Binder replacements along a β-strand of an acyl-CoA thioester hydrolase

A tryptophan, the broadest side chain in the protein alphabet, closes one end of the β-strand that a binder must meet on this target. Two neighboring lysines give the other half of the strand a positive charge. The target is an acyl-CoA thioester hydrolase from Alphaproteobacteria, a member of a class of enzymes that cut the thioester bond of acyl-CoA molecules. Everything below, structures and changes in binding alike, was computed; nothing was measured at the bench.

Target sequence: MARSEFAFHHRFRVRWSETDAQGVVFNARYLDYADVAVTEYWREAKFRDYADGAPLEFHVKKATVTWFAPIKPDELIEVMARTVATGRTSMTQIVEIHGITEDGSDDLRATVDLVSVHVDLDTHRPIPLPHWVKDVFLNFDQQAATPAAVMADA

The binder was a small protein of 83 residues, and it served as the first reference.

Starting binder sequence: SKMTEEEVIELLKEKYPGASVMLELDEEALQELAKLVNEAADEDLESLFKRFAELDIPPGSSGTLVIEYFEGDEYKMVVFFPN

Modelled complex:
């Protein structure tokens, strides 16, 4: 079950202003949902604590949205995120966007694959991804198979 | 810079029939994309995206490339930020 592969889960309600004239979420809005997911994922992974005031900057270079089923206004959705790859200057994080089911089964609506690059604050050119950044997300994601998910009021 | 935004969009549509293309790129990024698309023989979109991602476009260049397409039965949108 895909839900068990993610330590990070976050729920929010889709607003009417986020839908088009056909009553479904605008295609580009899925990027906003992914941004919410990643923002909260980094917060829960305590990225800022590990940074300890270091001013790191990341730029999204590529985002891929894959649609499986539409999202309607006023739905409660669940976004889940994890880190699937790291390179010299970049990392890839995926977001799965699900509807909510009564039995907790999967209800995949979309995925968003985000490639982010660590950049120099002044030049915005790619620079090496600090090793501790990789560890922060790796250590957090391992909680998907640990009691921490139970303690977080699964 | 020789190609207009409209000309690059039409080139992409010619090379990748069925794709919906929107772009807002500065001049340097636009011309680099044009070069890559012209060089693409039988290259699929994913390979083109990889090559475009590998470009080292100067600071201050900004914009987006949005391509919507089907990969088999999956409907996808790729948004690309060249810097």
């Amino acid at each position: 079950m895909a839900r068990s592969e993610f330590a990070f889960h976050h729920r929010f309600r889709v607003r009417w202003s986020e839908t088009d004239a056909q009553g479904v979420v605008f295609n580009a809005r899925y990027l906003d949902y992914a941004d919410v997911a990643v923002t909260e994922y980094w917060r829960e992974a305590k990225f800022r604590d590990y940074a300890d005031g270091a001013p790191l900057e990341f730029h999204v270079k590529k985002a891929t949205v894959t649609w499986f089923a539409p999202i309607k206004p006023d739905e409660l959705i669940e976004v889940m995120a994890r880190t699937v790859a790291t390179g010299r200057t970049s990392m890839t994080q995926i977001v799965e966007i699900h509807g909510i089911t009564e039995d907790g089964s999967d209800d995949l609506r979309a995925t968003v694959d985000l490639v982010s690059v660590h950049v120099d604050l002044d030049t915005h050119r790619p620079i090496p991804l600090p090793h501790w950044v990789k560890d922060v997300f790796l250590n957090f994601d391992q909680q998907a198979a640990t009691p921490a998910a139970v303690m977080a009021d699964a | 810079s020789k190609m207009t935004e409209e000309e690059v969009i039409e080139l992409l549509k010619e090379k990748y029939p069925g794709a919906s293309v929107m772009l807002e790129l500065d001049e340097e990024a636009l011309q680099e994309l044009a070069k890559l698309v012209n060089e693409a023989a039988d290259e699929d979109l994913e390979s083109l995206f990889k090559r475009f991602a590998e470009l080292d476009i100067p600071p201050g260049s900004s914009g987006t490339l949005v391509i919507e397409y089907f990969e088999g039965d999956e409907y996808k949108m790729v948004v690309f930020f060249p810097n």

The target strand ran from His59 to Trp67. Beside it lay Asn27 and Leu31 on a helix, and Phe68, His124 and Arg125 in loops. The binder's third strand lined up against it in the opposite direction. Tyr75, Met77, Val79 and Phe81 of the binder shared backbone hydrogen bonds with Trp67, Val65, Ala63 and Lys61 of the target. The binder's third helix and the loop after it added contacts at the edges. Each mutant below carried two replacements and was compared with the reference of the moment.

The first mutant combined P59D and M77W. In the reference, the binder's Pro59, in a loop, rested against target Thr123 and Arg125, while Met77, mid-strand, touched Asn27, Leu31, Val65 and Trp67. The mutant was predicted to bind more weakly, and the reference stayed in place. Asp59 made no lasting contact. Trp77 kept its backbone hydrogen bond with Val65 and reached Ala28, but no longer touched Trp67. Tryptophan is much bulkier than methionine and may have fitted less well here, though P59D could share the blame.

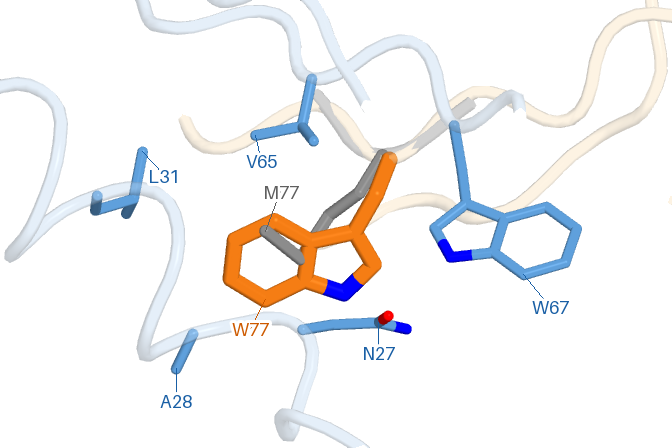
M77W in the binder, with the old side chain in gray, the new one in orange, and target residues Asn27, Ala28, Leu31, Val65 and Trp67 in blue. Only one of the repeated predictions is pictured each time, with dashes for its possible hydrogen bonds; the text goes by what most predictions agree on, which may be fewer bonds.

The next mutant carried E46N and F80H. Glu46, on the third helix, had no steady contact with the target; Phe80, on the third strand, lay against target Lys62. This mutant was predicted to bind much more weakly, so the reference was kept. Its interface could not be modelled with confidence, which leaves no new contacts to read. Histidine's ring is smaller and more polar than phenylalanine's, a possible reason for a poorer match to Lys62.

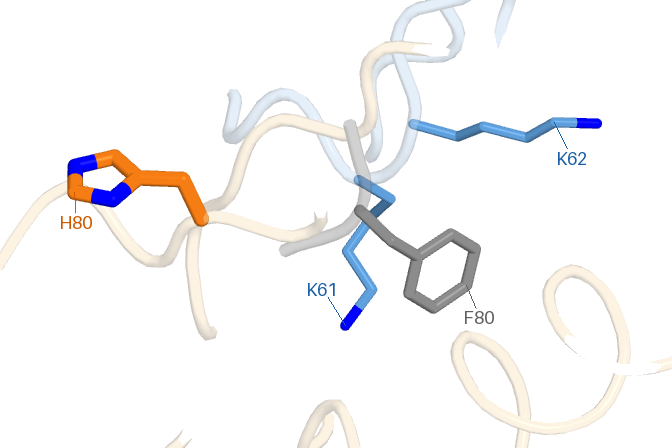
F80H in the binder, laid onto the earlier design's pose, near target Lys61 and Lys62.

K76T and N83R came next. Lys76 of the binder lay along target Thr66, and Asn83, at the chain's end, only grazed His59 and Lys61. The prediction was for much weaker binding than the reference, which was retained. No reliable placement emerged for either new side chain. Threonine is shorter than lysine and carries no charge, so the contact with Thr66 may have suffered, but the pair cannot be separated.

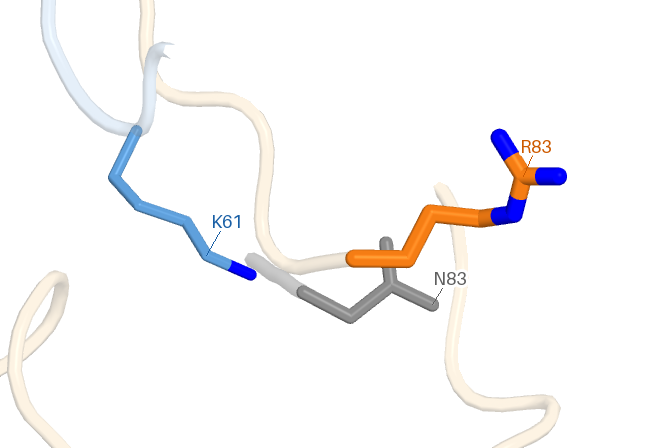
N83R in the binder, near target Lys61.

Another mutant joined E74D to F81A, both on the third strand. Glu74 touched target Thr66 and Phe68. Phe81 covered Val60 and Lys61 and shared a backbone hydrogen bond with Lys61. The mutant was predicted to bind more weakly than the reference, which did not change. Asp74 held the same two contacts, whereas Ala81 kept only the backbone hydrogen bond. Binder residues Phe49 and Ala53 newly touched Lys62 and Lys61, and Asp56 lay against Arg125. Alanine is too small to replace the phenylalanine ring, a likely reason for the loss.

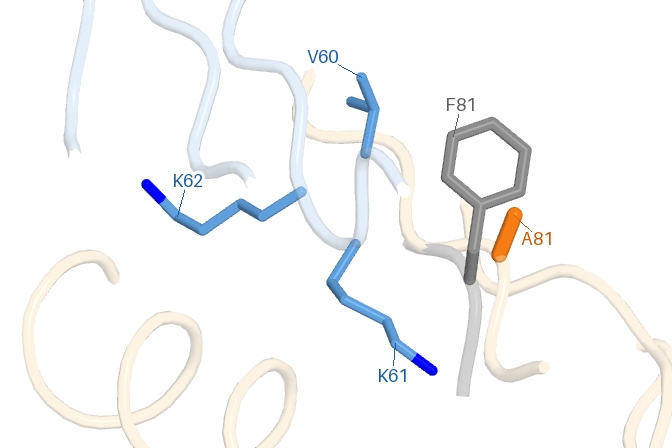
F81A in the binder, near target Val60, Lys61 and Lys62.

In the mutant with E74F and K76H, the same stretch of strand was altered at two charged positions. Glu74 had touched target Thr66 and Phe68, and Lys76 had touched Thr66. Binding was predicted to be much weaker, and the reference carried on. The modelled interface was too uncertain to show what Phe74 or His76 did. Both replacements took away a full charge, or most of one, which may have mattered in this polar corner.

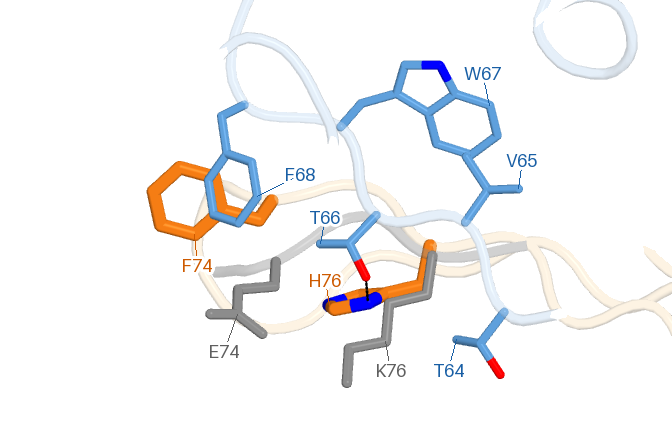
K76H and E74F in the binder, near target Thr64, Val65, Thr66, Trp67 and Phe68.

D56V and F81K followed. Asp56, on the third helix, formed a salt bridge with target Arg125, and Phe81 covered Val60 and Lys61 while pairing with Lys61 through the backbone. The mutant was predicted to bind much more weakly than the reference, which stayed. Its contacts could not be assigned with confidence. Lysine lacks phenylalanine's ring and would set a positive charge near Lys61, a plausible source of trouble, although the effect of D56V was not isolated.

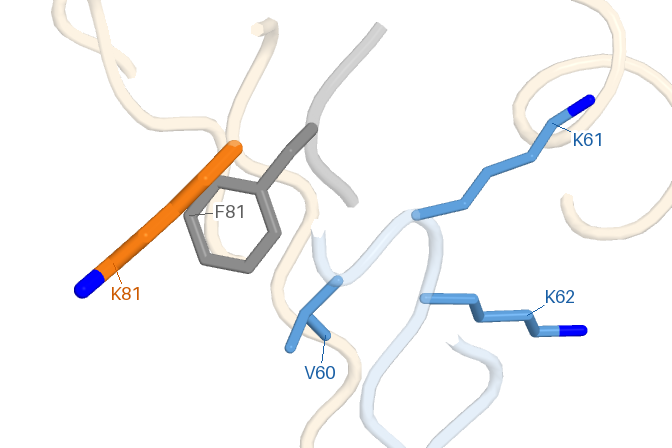
F81K in the binder, near target Val60, Lys61 and Lys62.

Y75L and N83L were then paired. Tyr75 of the binder lay against target Trp67 and shared a backbone hydrogen bond with it; Asn83 made only slight contact with His59 and Lys61. Much weaker binding was predicted, and the reference was unchanged. No dependable pose showed where the two leucines went. Leucine has no aromatic ring to set against Trp67, which may explain part of the loss.

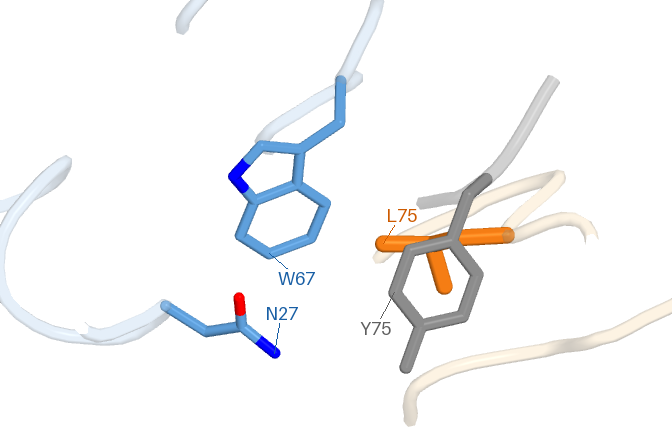
Y75L in the binder, laid onto the earlier design's pose, near target Asn27 and Trp67.

The mutant with P58R and N83E changed two residues at the margins. Pro58, in a loop, came just within reach of target Arg125, and Asn83 was similarly marginal beside His59 and Lys61. It was predicted to bind more weakly than the reference, which was kept. Again the new side chains had no trustworthy placement. Arg58 would bring a positive charge toward Arg125, and that repulsion is one possible cause.

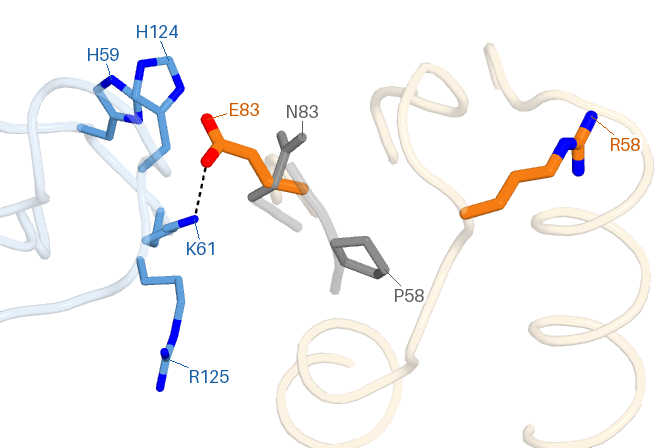
N83E and P58R in the binder, near target His59, Lys61, His124 and Arg125.

E68N and V78S affected two strands. Glu68, on the second, made a hydrogen bond to target Asn27, and Val78, on the third, sat against Lys62 and Thr64. The mutant was predicted to bind much more weakly, leaving the reference as it was. The model gave no clear view of the new contacts. Serine is smaller and more polar than valine, so it probably offered less surface to Lys62 and Thr64, but E68N may also have contributed.

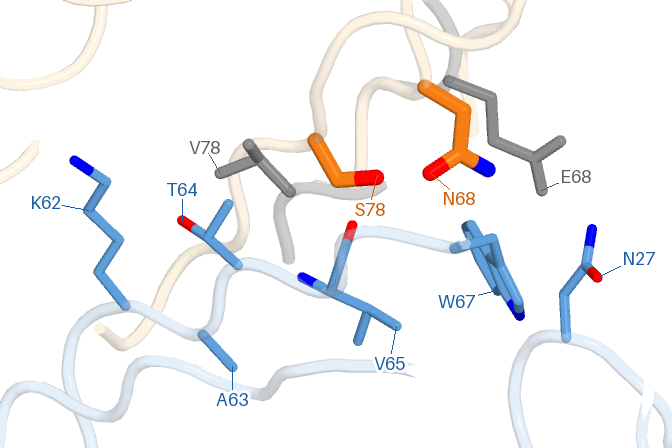
V78S and E68N in the binder, laid onto the earlier design's pose, near target Asn27, Lys62, Ala63, Thr64, Val65 and Trp67.

With V79F and F81S, the far end of the third strand changed. Val79 met target Ala63 through a backbone hydrogen bond, and Phe81 covered Val60 and Lys61 besides its own backbone hydrogen bond with Lys61. Weaker binding than the reference was predicted, so nothing was carried forward. Both backbone hydrogen bonds survived, but Ser81 lost the side-chain contacts. Phe49 and Ala53 gained contacts with Lys62 and Lys61, while Glu46 came near target Asp113, which has the same charge. The missing ring at position 81 is the likeliest reason.

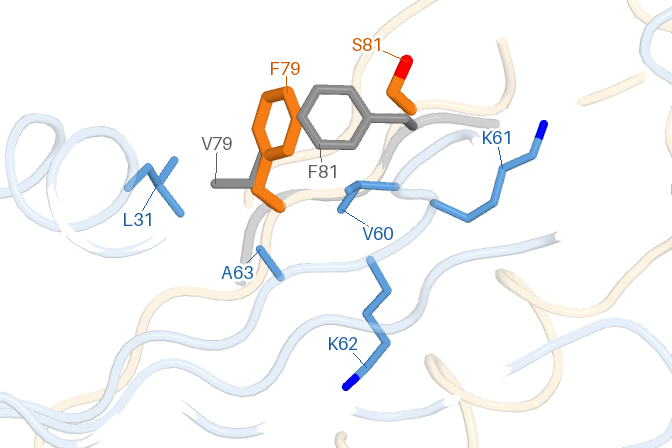
V79F and F81S in the binder, near target Leu31, Val60, Lys61, Lys62 and Ala63.

K50D and F80Y formed the next pair. Lys50, on the third helix, had no steady contact with the target, and Phe80 lay against Lys62. The mutant was predicted to bind more tightly than the reference, and it became the new reference. Asp50 formed a salt bridge with target Lys62, Tyr80 kept its place against the same lysine, and Glu46 now touched it too. Exchanging a positive for a negative charge beside Lys62 probably helped, though F80Y may have played a part.

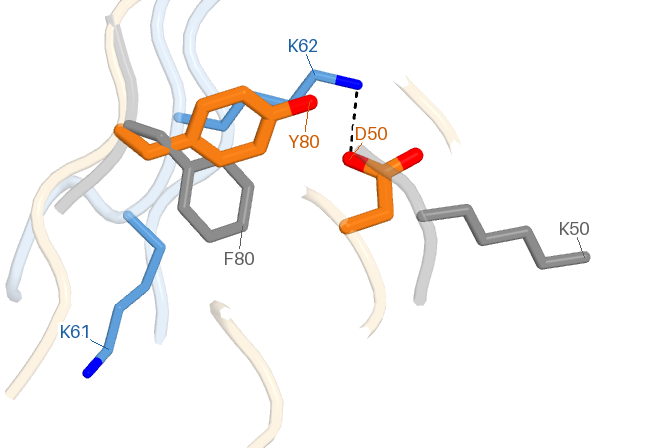
F80Y and K50D in the binder, near target Lys61 and Lys62.

On this new reference, Y75P was combined with F81T. Tyr75 still lay against target Trp67 and paired with its backbone; Phe81 still covered Val60 and Lys61 and paired with Lys61. The mutant was predicted to bind much more weakly, and the reference was retained. Pro75 kept both kinds of contact with Trp67. Thr81 kept its backbone hydrogen bond and added a side-chain one to the backbone of Val60, and the backbone of Pro82 made another to Lys61. The contacts alone do not explain so large a drop; proline's rigidity, usually ill suited to a strand, may.

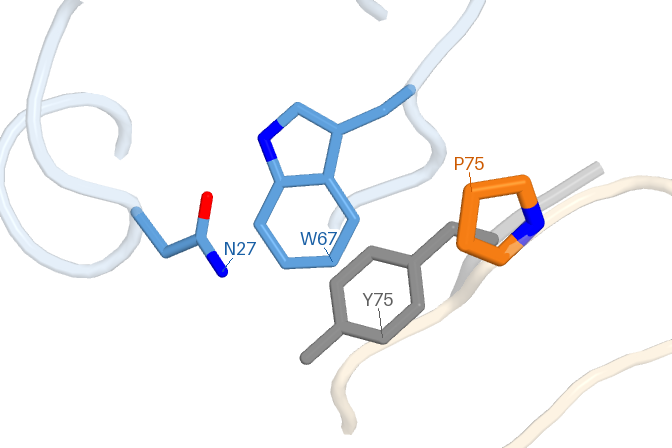
Y75P in the binder, near target Asn27 and Trp67.

The following mutant held D56V and F70Y. Asp56 had its salt bridge with target Arg125, and Phe70, on the second strand, had no steady contact with the target. This mutant was predicted to bind more tightly than the reference and replaced it. Val56 made no steady contact, and neither did Tyr70. The listed contacts therefore do not explain the gain, which came despite the loss of a salt bridge, and the two replacements were not tested apart.

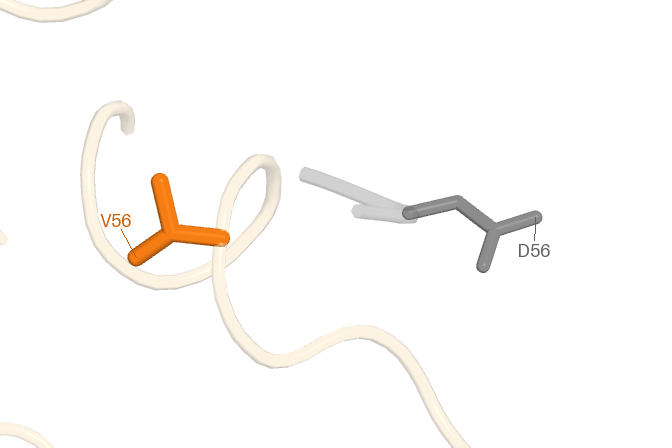
D56V, with the old binder laid onto the new pose; no target residue is close enough to be drawn.

I9V and F81T were introduced into the updated reference. Ile9, on the first helix, did not touch the target, while Phe81 covered Val60 and Lys61 and held its backbone hydrogen bond. Predicted binding was weaker, and the reference remained. Val9 also stayed clear of the target. Thr81 kept the backbone hydrogen bond and gained a side-chain one to the backbone of Val60, but that evidently did not make up the difference. The lost ring is again the probable reason.

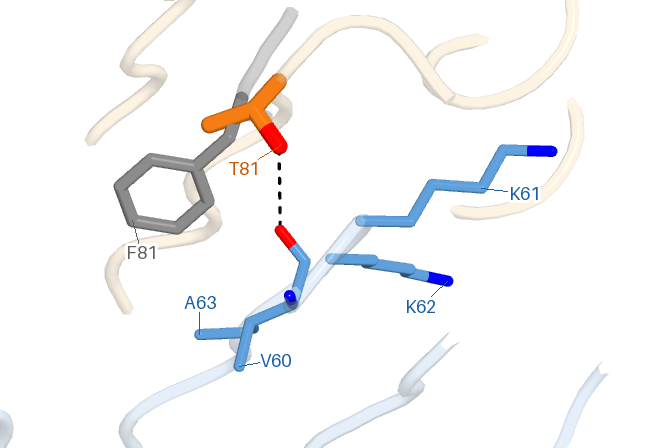
F81T in the binder, near target Val60, Lys61, Lys62 and Ala63.

S20G was next joined to Y75P. Ser20, on the first strand, had no steady contact with the target; Tyr75 held Trp67 by side chain and backbone. The mutant was predicted to bind much more weakly than the reference, which was kept. Pro75 still touched and paired with Trp67, and Asn83 gained a hydrogen bond to Lys61, but Glu74 lost its contact with Thr66. Proline's stiffness may have disturbed the strand, although S20G could have added to the effect.

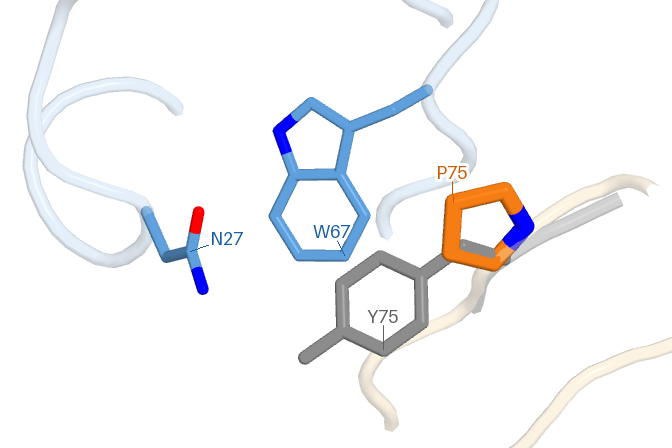
Y75P in the binder, near target Asn27 and Trp67.

Y75P and F81T then appeared together again, now on the updated reference. The old residues had the same roles: Tyr75 against Trp67, and Phe81 over Val60 and Lys61. Much weaker binding was predicted, as before, and the reference stood. Pro75 retained its contacts with Trp67, but Thr81 was left with only the backbone hydrogen bond to Lys61. Loss of the phenylalanine ring fits part of this result; the share due to Y75P cannot be read from the contacts.

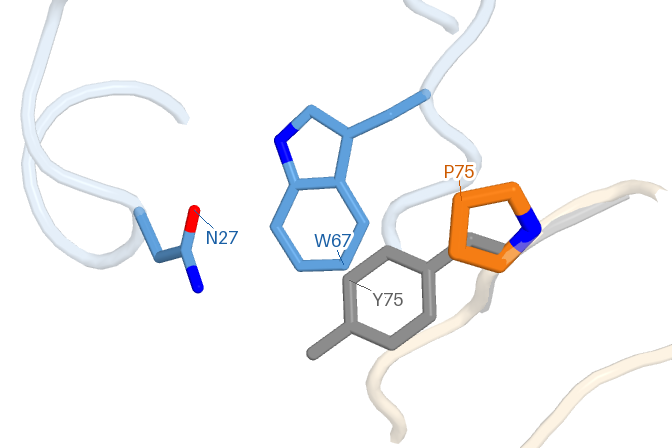
Y75P in the binder, near target Asn27 and Trp67.

D50G and Y80H altered the two positions facing target Lys62. Asp50 formed a salt bridge with that lysine, and Tyr80 lay against it. The mutant was predicted to bind much more weakly, and the reference was not replaced. No confident interface was modelled. Glycine has no side chain to carry a charge to Lys62, a likely contributor, with Y80H as a possible second.

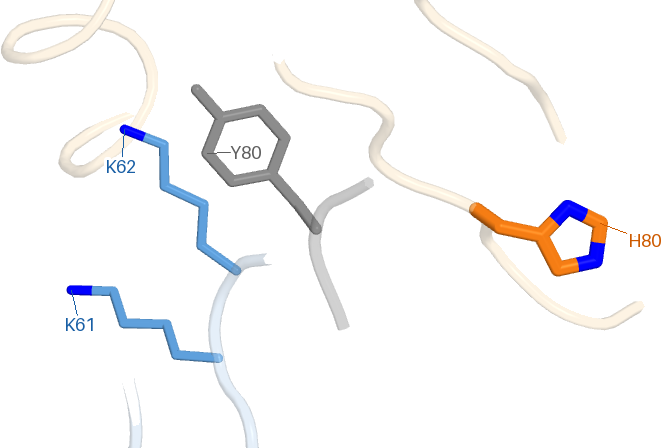
Y80H in the binder, laid onto the earlier design's pose, near target Lys61 and Lys62.

That was the last mutant, so the best design was the reference carrying K50D, F80Y, D56V and F70Y. It was predicted to bind far more tightly than the starting binder, with a confidently modelled interface.

Final binder sequence: SKMTEEEVIELLKEKYPGASVMLELDEEALQELAKLVNEAADEDLESLFDRFAELVIPPGSSGTLVIEYYEGDEYKMVVYFPN

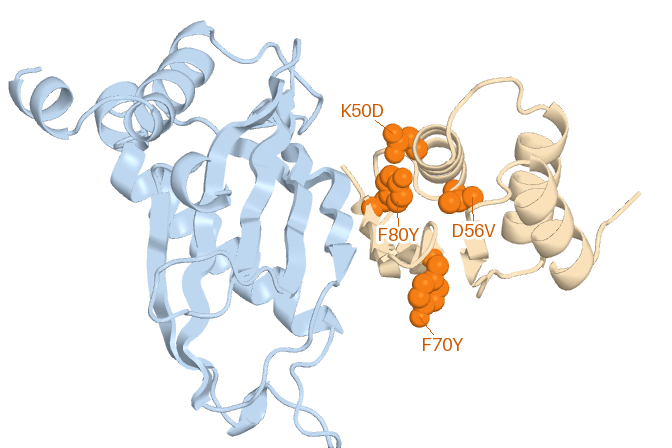
The whole final complex, with the target in pale blue, the binder in pale orange, and the side chains that differ from the start as orange spheres.

What this target wants, as far as the predictions show, is a well-formed binder strand along residues 61 to 67, with suitable side chains at its edges. At position 81 they favor a phenylalanine over Val60 and Lys61: alanine, serine, threonine and lysine all appeared in weaker mutants, always with a second replacement. At 75 they favor tyrosine beside Trp67; leucine and proline accompanied large losses, and proline is best avoided.

Around Lys62, the predictions favor negative charge from the helix, supplied in the final design by Glu46 and Asp50, and a large aromatic ring at 80. Tyrosine served there, while histidine coincided with large losses twice. Glu74 and Lys76 are best kept near Thr66, as is Met77 against Val65 and Val78 against Lys62, though each was tested only in pairs. Asn83 is also safer unchanged, since arginine, leucine and glutamate there all came with weaker predictions. Asp56 shows the limit of reading contacts: its salt bridge with Arg125 looked useful, yet D56V was part of a gain in one pair and a large loss in another.